# Side-Chain Replacements in a Nanobody Against a Bacterial Nucleotidyltransferase Domain

The target is a bacterial polymerase beta nucleotidyltransferase domain-containing protein, possibly one domain of a longer chain.

Target sequence: MNEKEKNNLIKKIAKRYSLRLLLLFGSQVEGKNLHSESDFDVAYLSAKKLTLRQETRMMLELSPYFRSENIDLVNLKEASPLLFYSVFQKCKVIYQENDLIFPSYRVYSFKKYIEAKPLYELKFQRFKEKIKTY

Parent nanobody, numbered sequentially along the chain: QVQLQESGGGLVQAGGSLRLSCAVSGSRIRDNVHGWYRQAPGKQREFVASIGNFGLTFYRDSVKGRFTISRDNAKNTVYLQMNSLKPEDTAVYYCNAITPGERRPYELDSYWGQGTQVTVSS

Modelled complex:
């Protein structure tokens, strides 16, 4: 599939589901386990709330792009701050609504991570103190 | 229950043409992604062509311009028109369907036919 064919498919999918952002992340971006039945981890941001049926349909429509049925969708609106940040740290942009969408959400993901980081570290320190008294 | 049955394979001389058919039952082909794959002896199964539910088609580079995937929704049948056949096209050709899964977690289901032999003599 050449780049023109890929772009045409992705534009149709983005229009149908009102996508603002579509990202590939996980093992397929890290380049490690490409010789197994590894899932394609795909994160999306939509202007509307998708039902589970619509998400399943979107996975079906993405299957020619990946040449695989093994697709796992993540809704960025529902991701934890840590997951959200980790997706933006190492991903490939499949689609963005305009050239500012990805950079803007990457900055936002970092901001949200920094705001949450002290809480995660505090919880870890309390856990360490608990097991130390054992 | 989705079932796929291929037909139209056979022996043909290099430069010749064949049309493969994939009759589908238990699902409407307009609701699925369909594809053709092939496997030569001692080799991995490889992608040949696909047609999505938008009607967009995609091809392996080595067959682009020679092969055409199509569908007839009224007959619920997927086709592969193979022109300018070469000895390296010799393989068992498999029809595939990818459908929406119905259970949680949401997954896609994949179905395969039994295959049809295509042999291209030089």
């Amino acid at each position: 599939m050449n780049e023109k064919e890929k772009n045409n498919l992705i534009k149709k999918i983005a229009k149908r589901y009102s996508l603002r952002l579509l990202l590939l992340f996980g093992s397929q971006v890290e380049g490690k386990n490409l010789h197994s039945e590894s899932d394609f981890d795909v994160a999306y941001l939509s202007a509307k709330k998708l039902t589970l049926r619509q998400e399943t349909r979107m996975m079906l429509e993405l299957s020619p792009y990946f040449r695989s049925e093994n697709i796992d969708l993540v809704n960025l609106k529902e991701a934890s701050p840590l997951l959200f940040y980790s997706v933006f740290q190492k991903c490939k942009v499949i689609y963005q609504e305009n050239d500012l969408i990805f950079p803007s959400y990457r900055v936002y993901s970092f901001k949200k991570y920094i705001e949450a980081k002290p809480l995660y570290e505090l919880k870890f320190q309390r856990f360490k103190e608990k097991i130390k008294t054992y | 229950q989705v079932q796929l049955q291929e037909s139209g394979g056979g022996l043909v001389q290099a430069g010749g043409s064949l049309r493969l058919s994939c009759a589908v039952s238990g699902s409407r082909i307009r609701d699925n992604v369909h594809g053709w794959y092939r496997q030569a002896p001692g080799k991995q199964r490889e992608f040949v062509a696909s047609i999505g539910n938008f009607g967009l088609t995609f091809y392996r580079d080595s067959v682009k311009g020679r092969f055409t995937i199509s569908r007839d929704n009224a007959k619920n049948t997927v086709y592969l028109q193979m022109n300018s056949l070469k000895p390296e096209d010799t393989a068992v050709y498999y029809c595939n369907a990818i459908t929406p899964g119905e259970r949680r977690p949401y997954e896609l289901d994949s179905y395969w036919g039994q295959g049809t032999q295509v042999t291209v003599s030089s």

Every structure, contact and binding effect described here is computed, not measured.

## CDR3 positions 101 and 107

The first candidate carries G101L in CDR3 of the binder. G101 has only marginal contact with target T56, and the replacement puts a bulky apolar side chain where there was none. The calculation strongly disfavors it, and the parent sequence stays unchanged. L101 has no reliably predicted placement against the target, so its contacts cannot be read. A likely reason is size: the loop may have no room for a large side chain here.

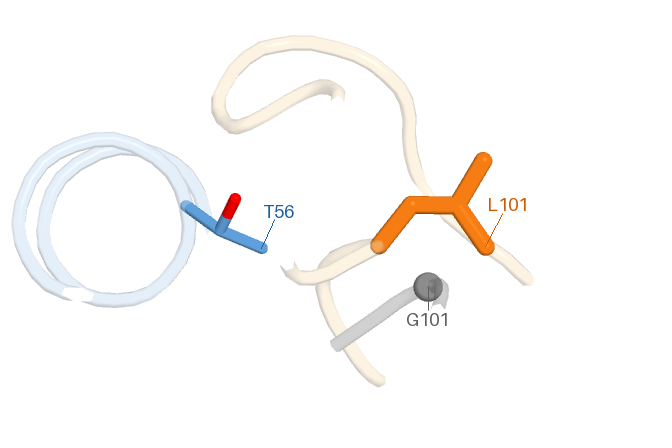
The G101L replacement, laid onto the parent pose, with the old side chain in gray, the new one in orange and target residue T56 in blue. Dashes in these pictures mark polar contacts in a single prediction; some don't hold up in repeat predictions, and the text doesn't count them.

The next candidate carries E107T, also in CDR3. E107 lies at the edge of the interface, in slight contact with target T56 and M59, and forms no polar bond with the target. The replacement is favored by the calculation, and T107 enters the parent sequence. T107 keeps the same slight contacts, while binder N53, in CDR2, loses its hydrogen bond to target E61. The contacts therefore do not explain the gain; removing a negative charge that has no partner on the target may contribute.

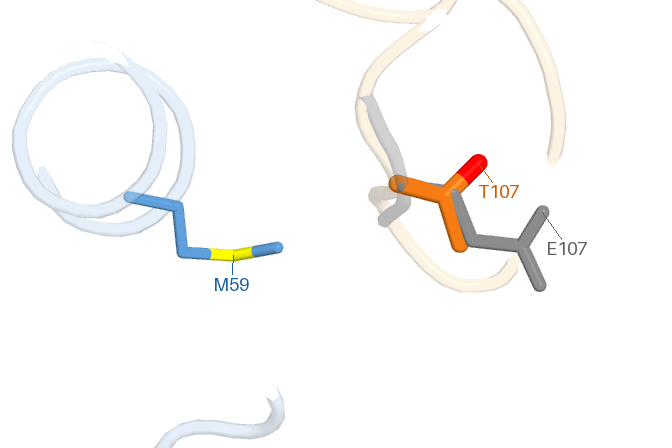
The E107T replacement beside target residue M59.

## CDR2 positions 56 and 58

Two CDR2 replacements come together in the next candidate, L56F and F58A. L56 rests against target L9 and K12. F58 covers more ground, touching M1, E5, L9 and P64 of the target. The pair is strongly disfavored by the calculation, and the parent sequence keeps L56 and F58. Neither new side chain has a dependable predicted position. One replacement enlarges a side chain and the other removes an aromatic ring, so a poorer fit against L9 is plausible, but the two effects cannot be separated.

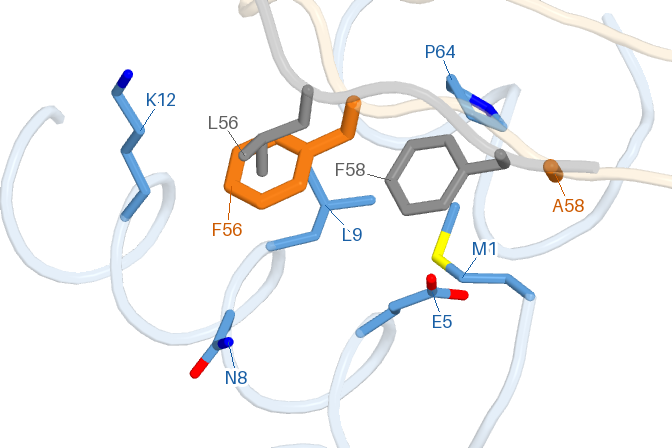
The L56F and F58A replacements near target residues M1, E5, N8, L9, K12 and P64.

## CDR3 positions 106, 108 and 110

The next candidate returns to CDR3 with Y106F and S110T. Y106 sits against target L52, and S110 against target E69. The calculation disfavors the combination, and neither replacement is kept. F106 shifts to E55, T56 and M59 of the target, while T110 stays against E69 and adds a hydrogen bond to it. On paper the contacts grow, so they do not account for the result, and the share of each replacement is unknown.

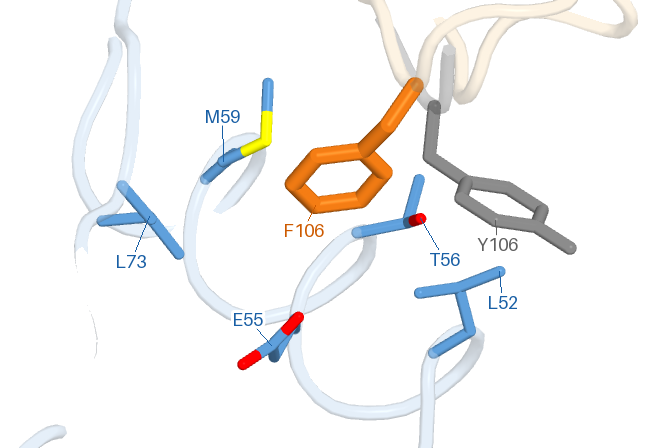
The Y106F replacement near target residues L52, E55, T56, M59 and L73.

L108V follows as a single replacement. L108 lies against target M59, L60 and E69, with its apolar side chain on a largely apolar patch. Despite the modest change in size, the candidate is strongly disfavored, and L108 remains in the parent sequence. The model gives V108 no trustworthy position. Valine is shorter than leucine, so it probably fills the space beside M59 and L60 less well.

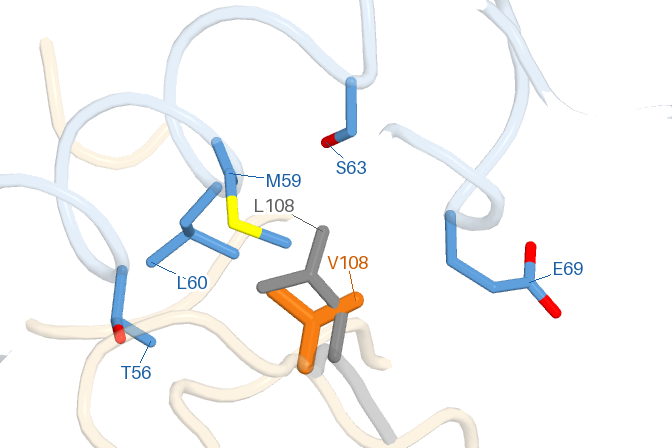
The L108V replacement, laid onto the parent pose, near target residues T56, M59, L60, S63 and E69.

## CDR2 position 58 and CDR1 position 31

The next candidate combines F58D in CDR2 with T107E in CDR3, which restores the original residue at 107. F58 still touches target M1, E5, L9 and P64, and T107 still has slight contact with T56 and M59. The calculation strongly disfavors this pair, and the parent sequence is unchanged. Neither side chain settles into a credible predicted position. At 58, a negative charge would replace an aromatic ring beside apolar residues and the acidic E5, a likely mismatch, although T107E may also contribute.

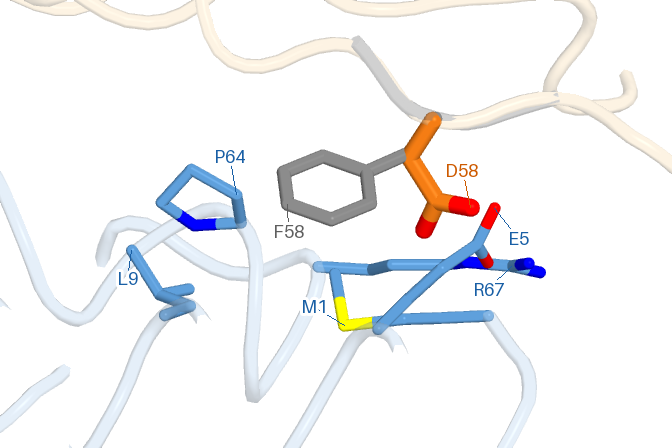
The F58D replacement, laid onto the parent pose, near target residues M1, E5, L9, P64 and R67.

In CDR1, the next candidate carries D31H. The backbone of D31 makes a hydrogen bond to target R57, and its acidic side chain brings a negative charge close to that basic residue. The replacement is strongly disfavored by the calculation, so D31 stays. The position of H31 is not predicted with confidence. Histidine lacks the negative charge that suits a neighboring arginine, which may be the reason.

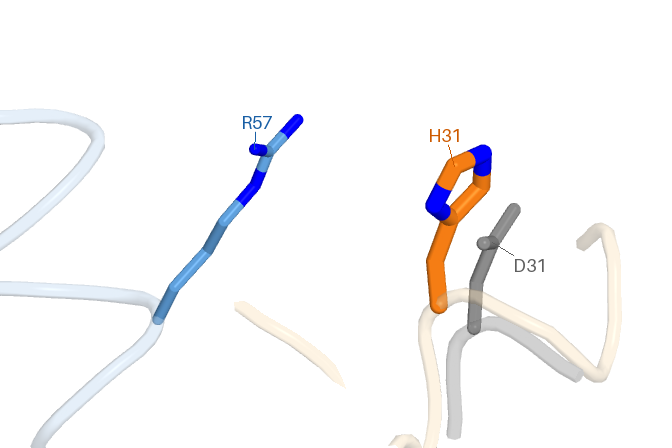
The D31H replacement beside target residue R57.

## CDR3 positions 100, 98 and 108

P100V is the single replacement in the next candidate. P100, in CDR3, rests against target L60. The calculation favors valine here, and V100 joins the parent sequence. V100 keeps the contact with L60 and adds one with T56. Valine is apolar like proline, and the wider contact probably helps.

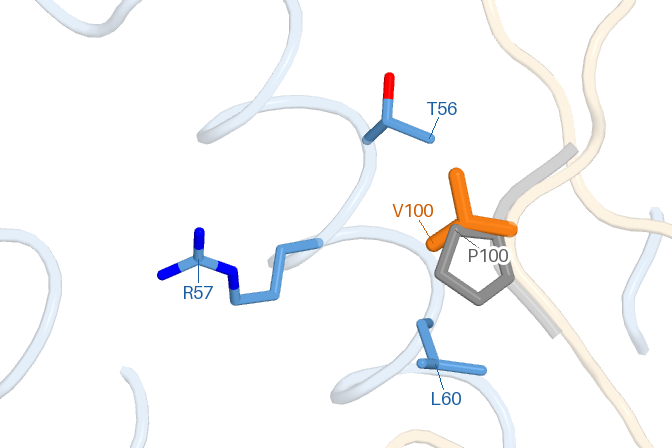
The P100V replacement near target residues T56, R57 and L60.

The next candidate carries I98R in CDR3. I98 lies between target L60 and E69, one apolar and one acidic. The replacement is strongly disfavored, and I98 is retained. This is not for want of polar bonds: R98 gains a hydrogen bond to S63 and a salt bridge with E69. It loses L60, however, and both L108 and S110 lose their contact with E69. The new charge pairing seems not to repay the lost apolar contact.

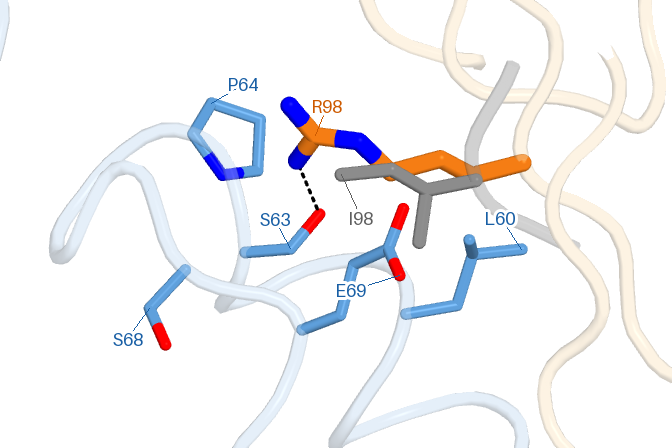
The I98R replacement near target residues L60, S63, P64, S68 and E69.

L108 is then replaced again, this time by isoleucine, in a candidate carrying L108I alone. As before, L108 rests against target M59, L60 and E69. The calculation disfavors the change, though less severely than L108V, and leucine stays in the parent sequence. I108 keeps M59 and L60 but loses E69, and S110 loses E69 as well. Isoleucine matches leucine in size but, like valine, branches next to the backbone, so shape may matter here as well as bulk.

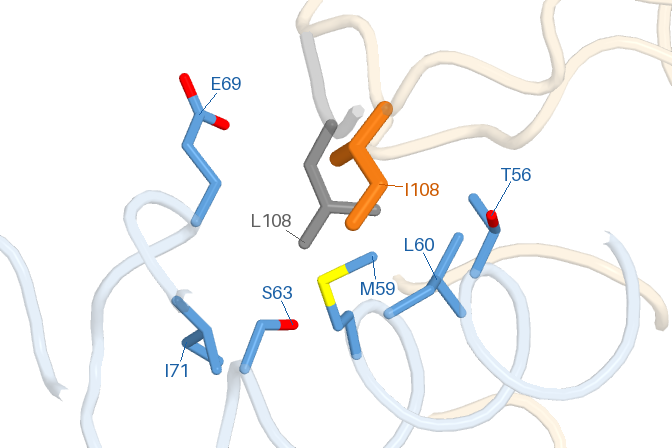
The L108I replacement near target residues T56, M59, L60, S63, E69 and I71.

Four replacements come together in the next candidate: N53T in CDR2, and I98R, G101S and Y106G in CDR3. N53 touches target E61 and hydrogen-bonds to it, I98 rests on L60 and E69, G101 has no steady contact, and Y106 lies against T56. The combination is favored by the calculation, and all four enter the parent sequence. T53 keeps both interactions with E61. R98 bonds to S63 and E69 and, unlike in the earlier I98R candidate, also stays in contact with L60, which may be why arginine is tolerated here. S101 still has no steady contact, and G106 keeps only slight ones. No single replacement can be credited.

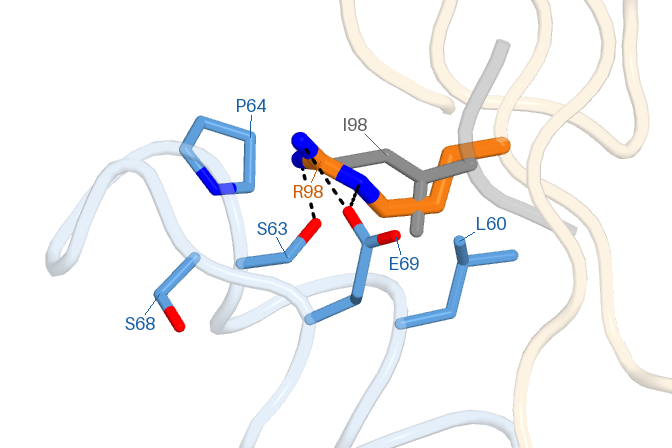
The I98R replacement, part of a four-residue change, near target residues L60, S63, P64, S68 and E69.

## CDR2 position 54 and its surroundings

The next candidate also carries four replacements: D31E in CDR1, F54Y and F58H in CDR2, and V100T in CDR3. In the parent sequence, D31 holds target R57 through a backbone hydrogen bond and a salt bridge. F54 spans L9, K12, I13, R16 and E61, F58 covers M1, E5, L9 and P64, and V100 touches T56 and L60. The set is strongly disfavored, and none of it is kept. E31 loses the salt bridge. Y54, H58 and T100 all gain hydrogen bonds, to R16 and E61, to R67 and the backbone of P64, and to R57 respectively. Yet H58 gives up M1, E5 and L9, and T100 gives up L60. Lost apolar contact may outweigh the added polar bonds, but the set does not show which replacement matters most.

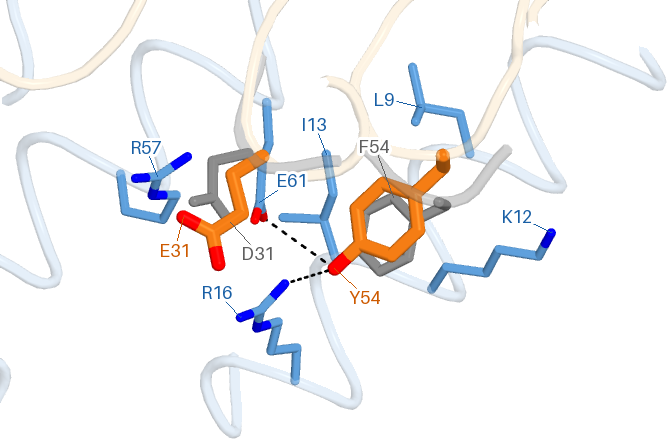
The F54Y and D31E replacements near target residues L9, K12, I13, R16, R57 and E61.

F54W is then tried alone. F54 still makes its broad contact with target L9, K12, I13, R16 and E61. The calculation disfavors the larger ring system, and phenylalanine stays. W54 touches the same five residues, and R98 even gains contacts with S63 and R67. Next to it, however, T53 loses both its hydrogen bond to E61 and its contact with that residue. The bulk of tryptophan may disturb this neighbor.

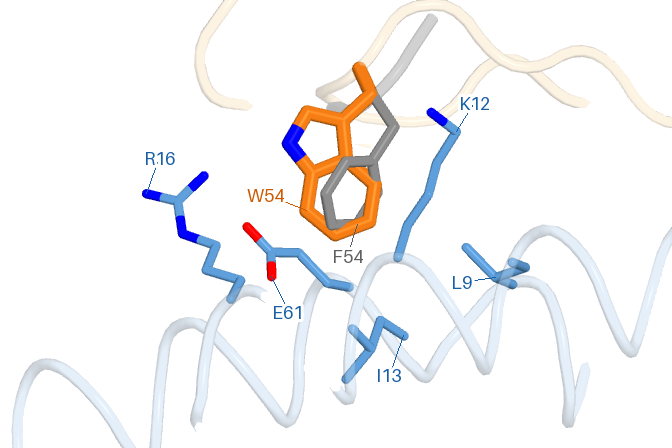
The F54W replacement near target residues L9, K12, I13, R16 and E61.

## Positions 56 and 98 together

The next candidate pairs L56I in CDR2 with R98L in CDR3. L56 rests on target N8, L9 and K12, while R98 touches L60, S63 and E69 and holds the last two by polar bonds. The pair is favored by the calculation, and both replacements enter the parent sequence. I56 keeps its contacts and adds E5. L98 drops the polar bonds but still covers L60 and E69, and F58 gains contact with N2 and K6. Apolar side chains appear to suit both sites, though the gain cannot be divided between them.

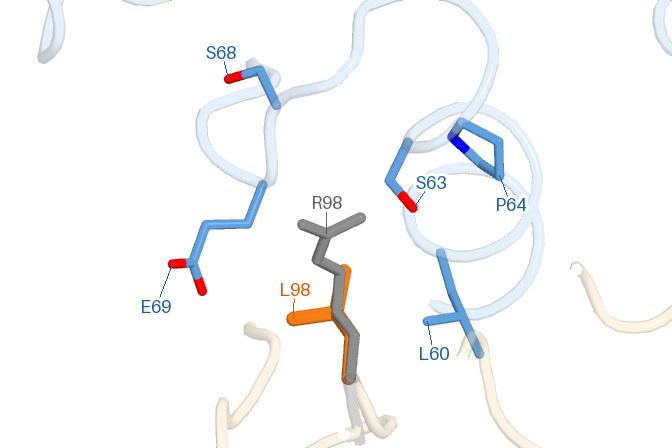
The R98L replacement near target residues L60, S63, P64, S68 and E69.

## Positions 100 and 50

V100I is tested alone in the next candidate. V100 now touches target T56, R57 and L60. The calculation neither favors nor disfavors the change, and valine is kept. I100 holds T56 and R57 but loses L60. Elsewhere, D31 loses its backbone hydrogen bond to R57, and T53 its contact with E61. The extra bulk brings no visible advantage.

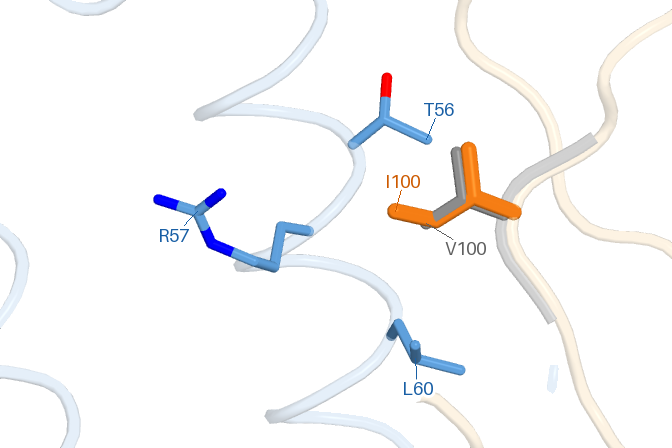
The V100I replacement near target residues T56, R57 and L60.

Another candidate joins S50D in CDR2 to V100P, which restores the original proline. S50 has only a slight contact with target P64, and V100 touches T56, R57 and L60. The outcome is again neutral in the calculation, and the parent sequence stands. D50 forms a salt bridge with R67, as opposite charges allow, while P100 loses T56. A gain at one site may offset a loss at the other, but the pair cannot show this.

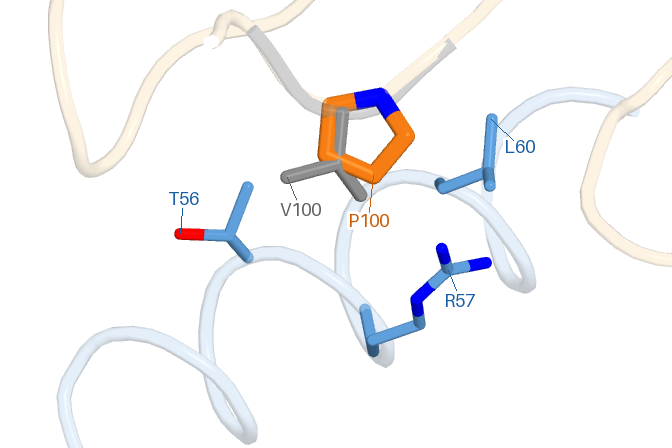
The V100P replacement near target residues T56, R57 and L60.

The best design overall is therefore the parent sequence carrying N53T, L56I, I98L, P100V, G101S, Y106G and E107T. The calculation strongly favors it over the starting nanobody.

Final nanobody sequence: QVQLQESGGGLVQAGGSLRLSCAVSGSRIRDNVHGWYRQAPGKQREFVASIGTFGITFYRDSVKGRFTISRDNAKNTVYLQMNSLKPEDTAVYYCNALTVSERRPGTLDSYWGQGTQVTVSS

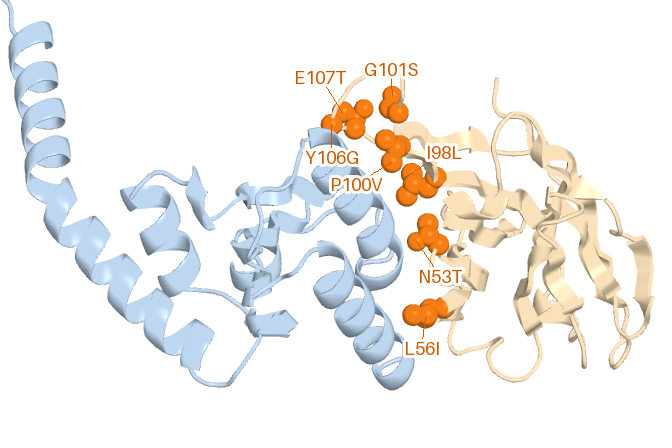
The whole final complex, with the target in pale blue, the binder in pale orange and the side chains that differ from the start as orange spheres.

## What this target wants from a binder

The predictions favor a mostly apolar binder surface with a few well-placed polar contacts. In CDR2, F54 reaches target L9, K12, I13, R16 and E61, and tryptophan is a poorer choice there. Position 56 suits leucine or isoleucine. Position 58 appears to need phenylalanine: alanine, aspartate and histidine all appear in strongly disfavored candidates, though never alone.

In CDR3, L108 is the clearest requirement, since valine and isoleucine each do worse by themselves. Position 98 should stay in contact with L60. Leucine does so, while arginine depends on the rest of the sequence. Position 100 favors valine over proline, with isoleucine about equal. Bulk at 101 is best avoided, threonine is preferred to glutamate at 107, and an aromatic residue at 106 appears dispensable.

Among the polar contacts, D31 suits R57, and asparagine or threonine at 53 can bond to E61. K64 pairs with E5 in the final model, but no candidate tests it. The broader caution is that new hydrogen bonds or salt bridges are not predicted to help when they cost apolar contact with L9 or L60.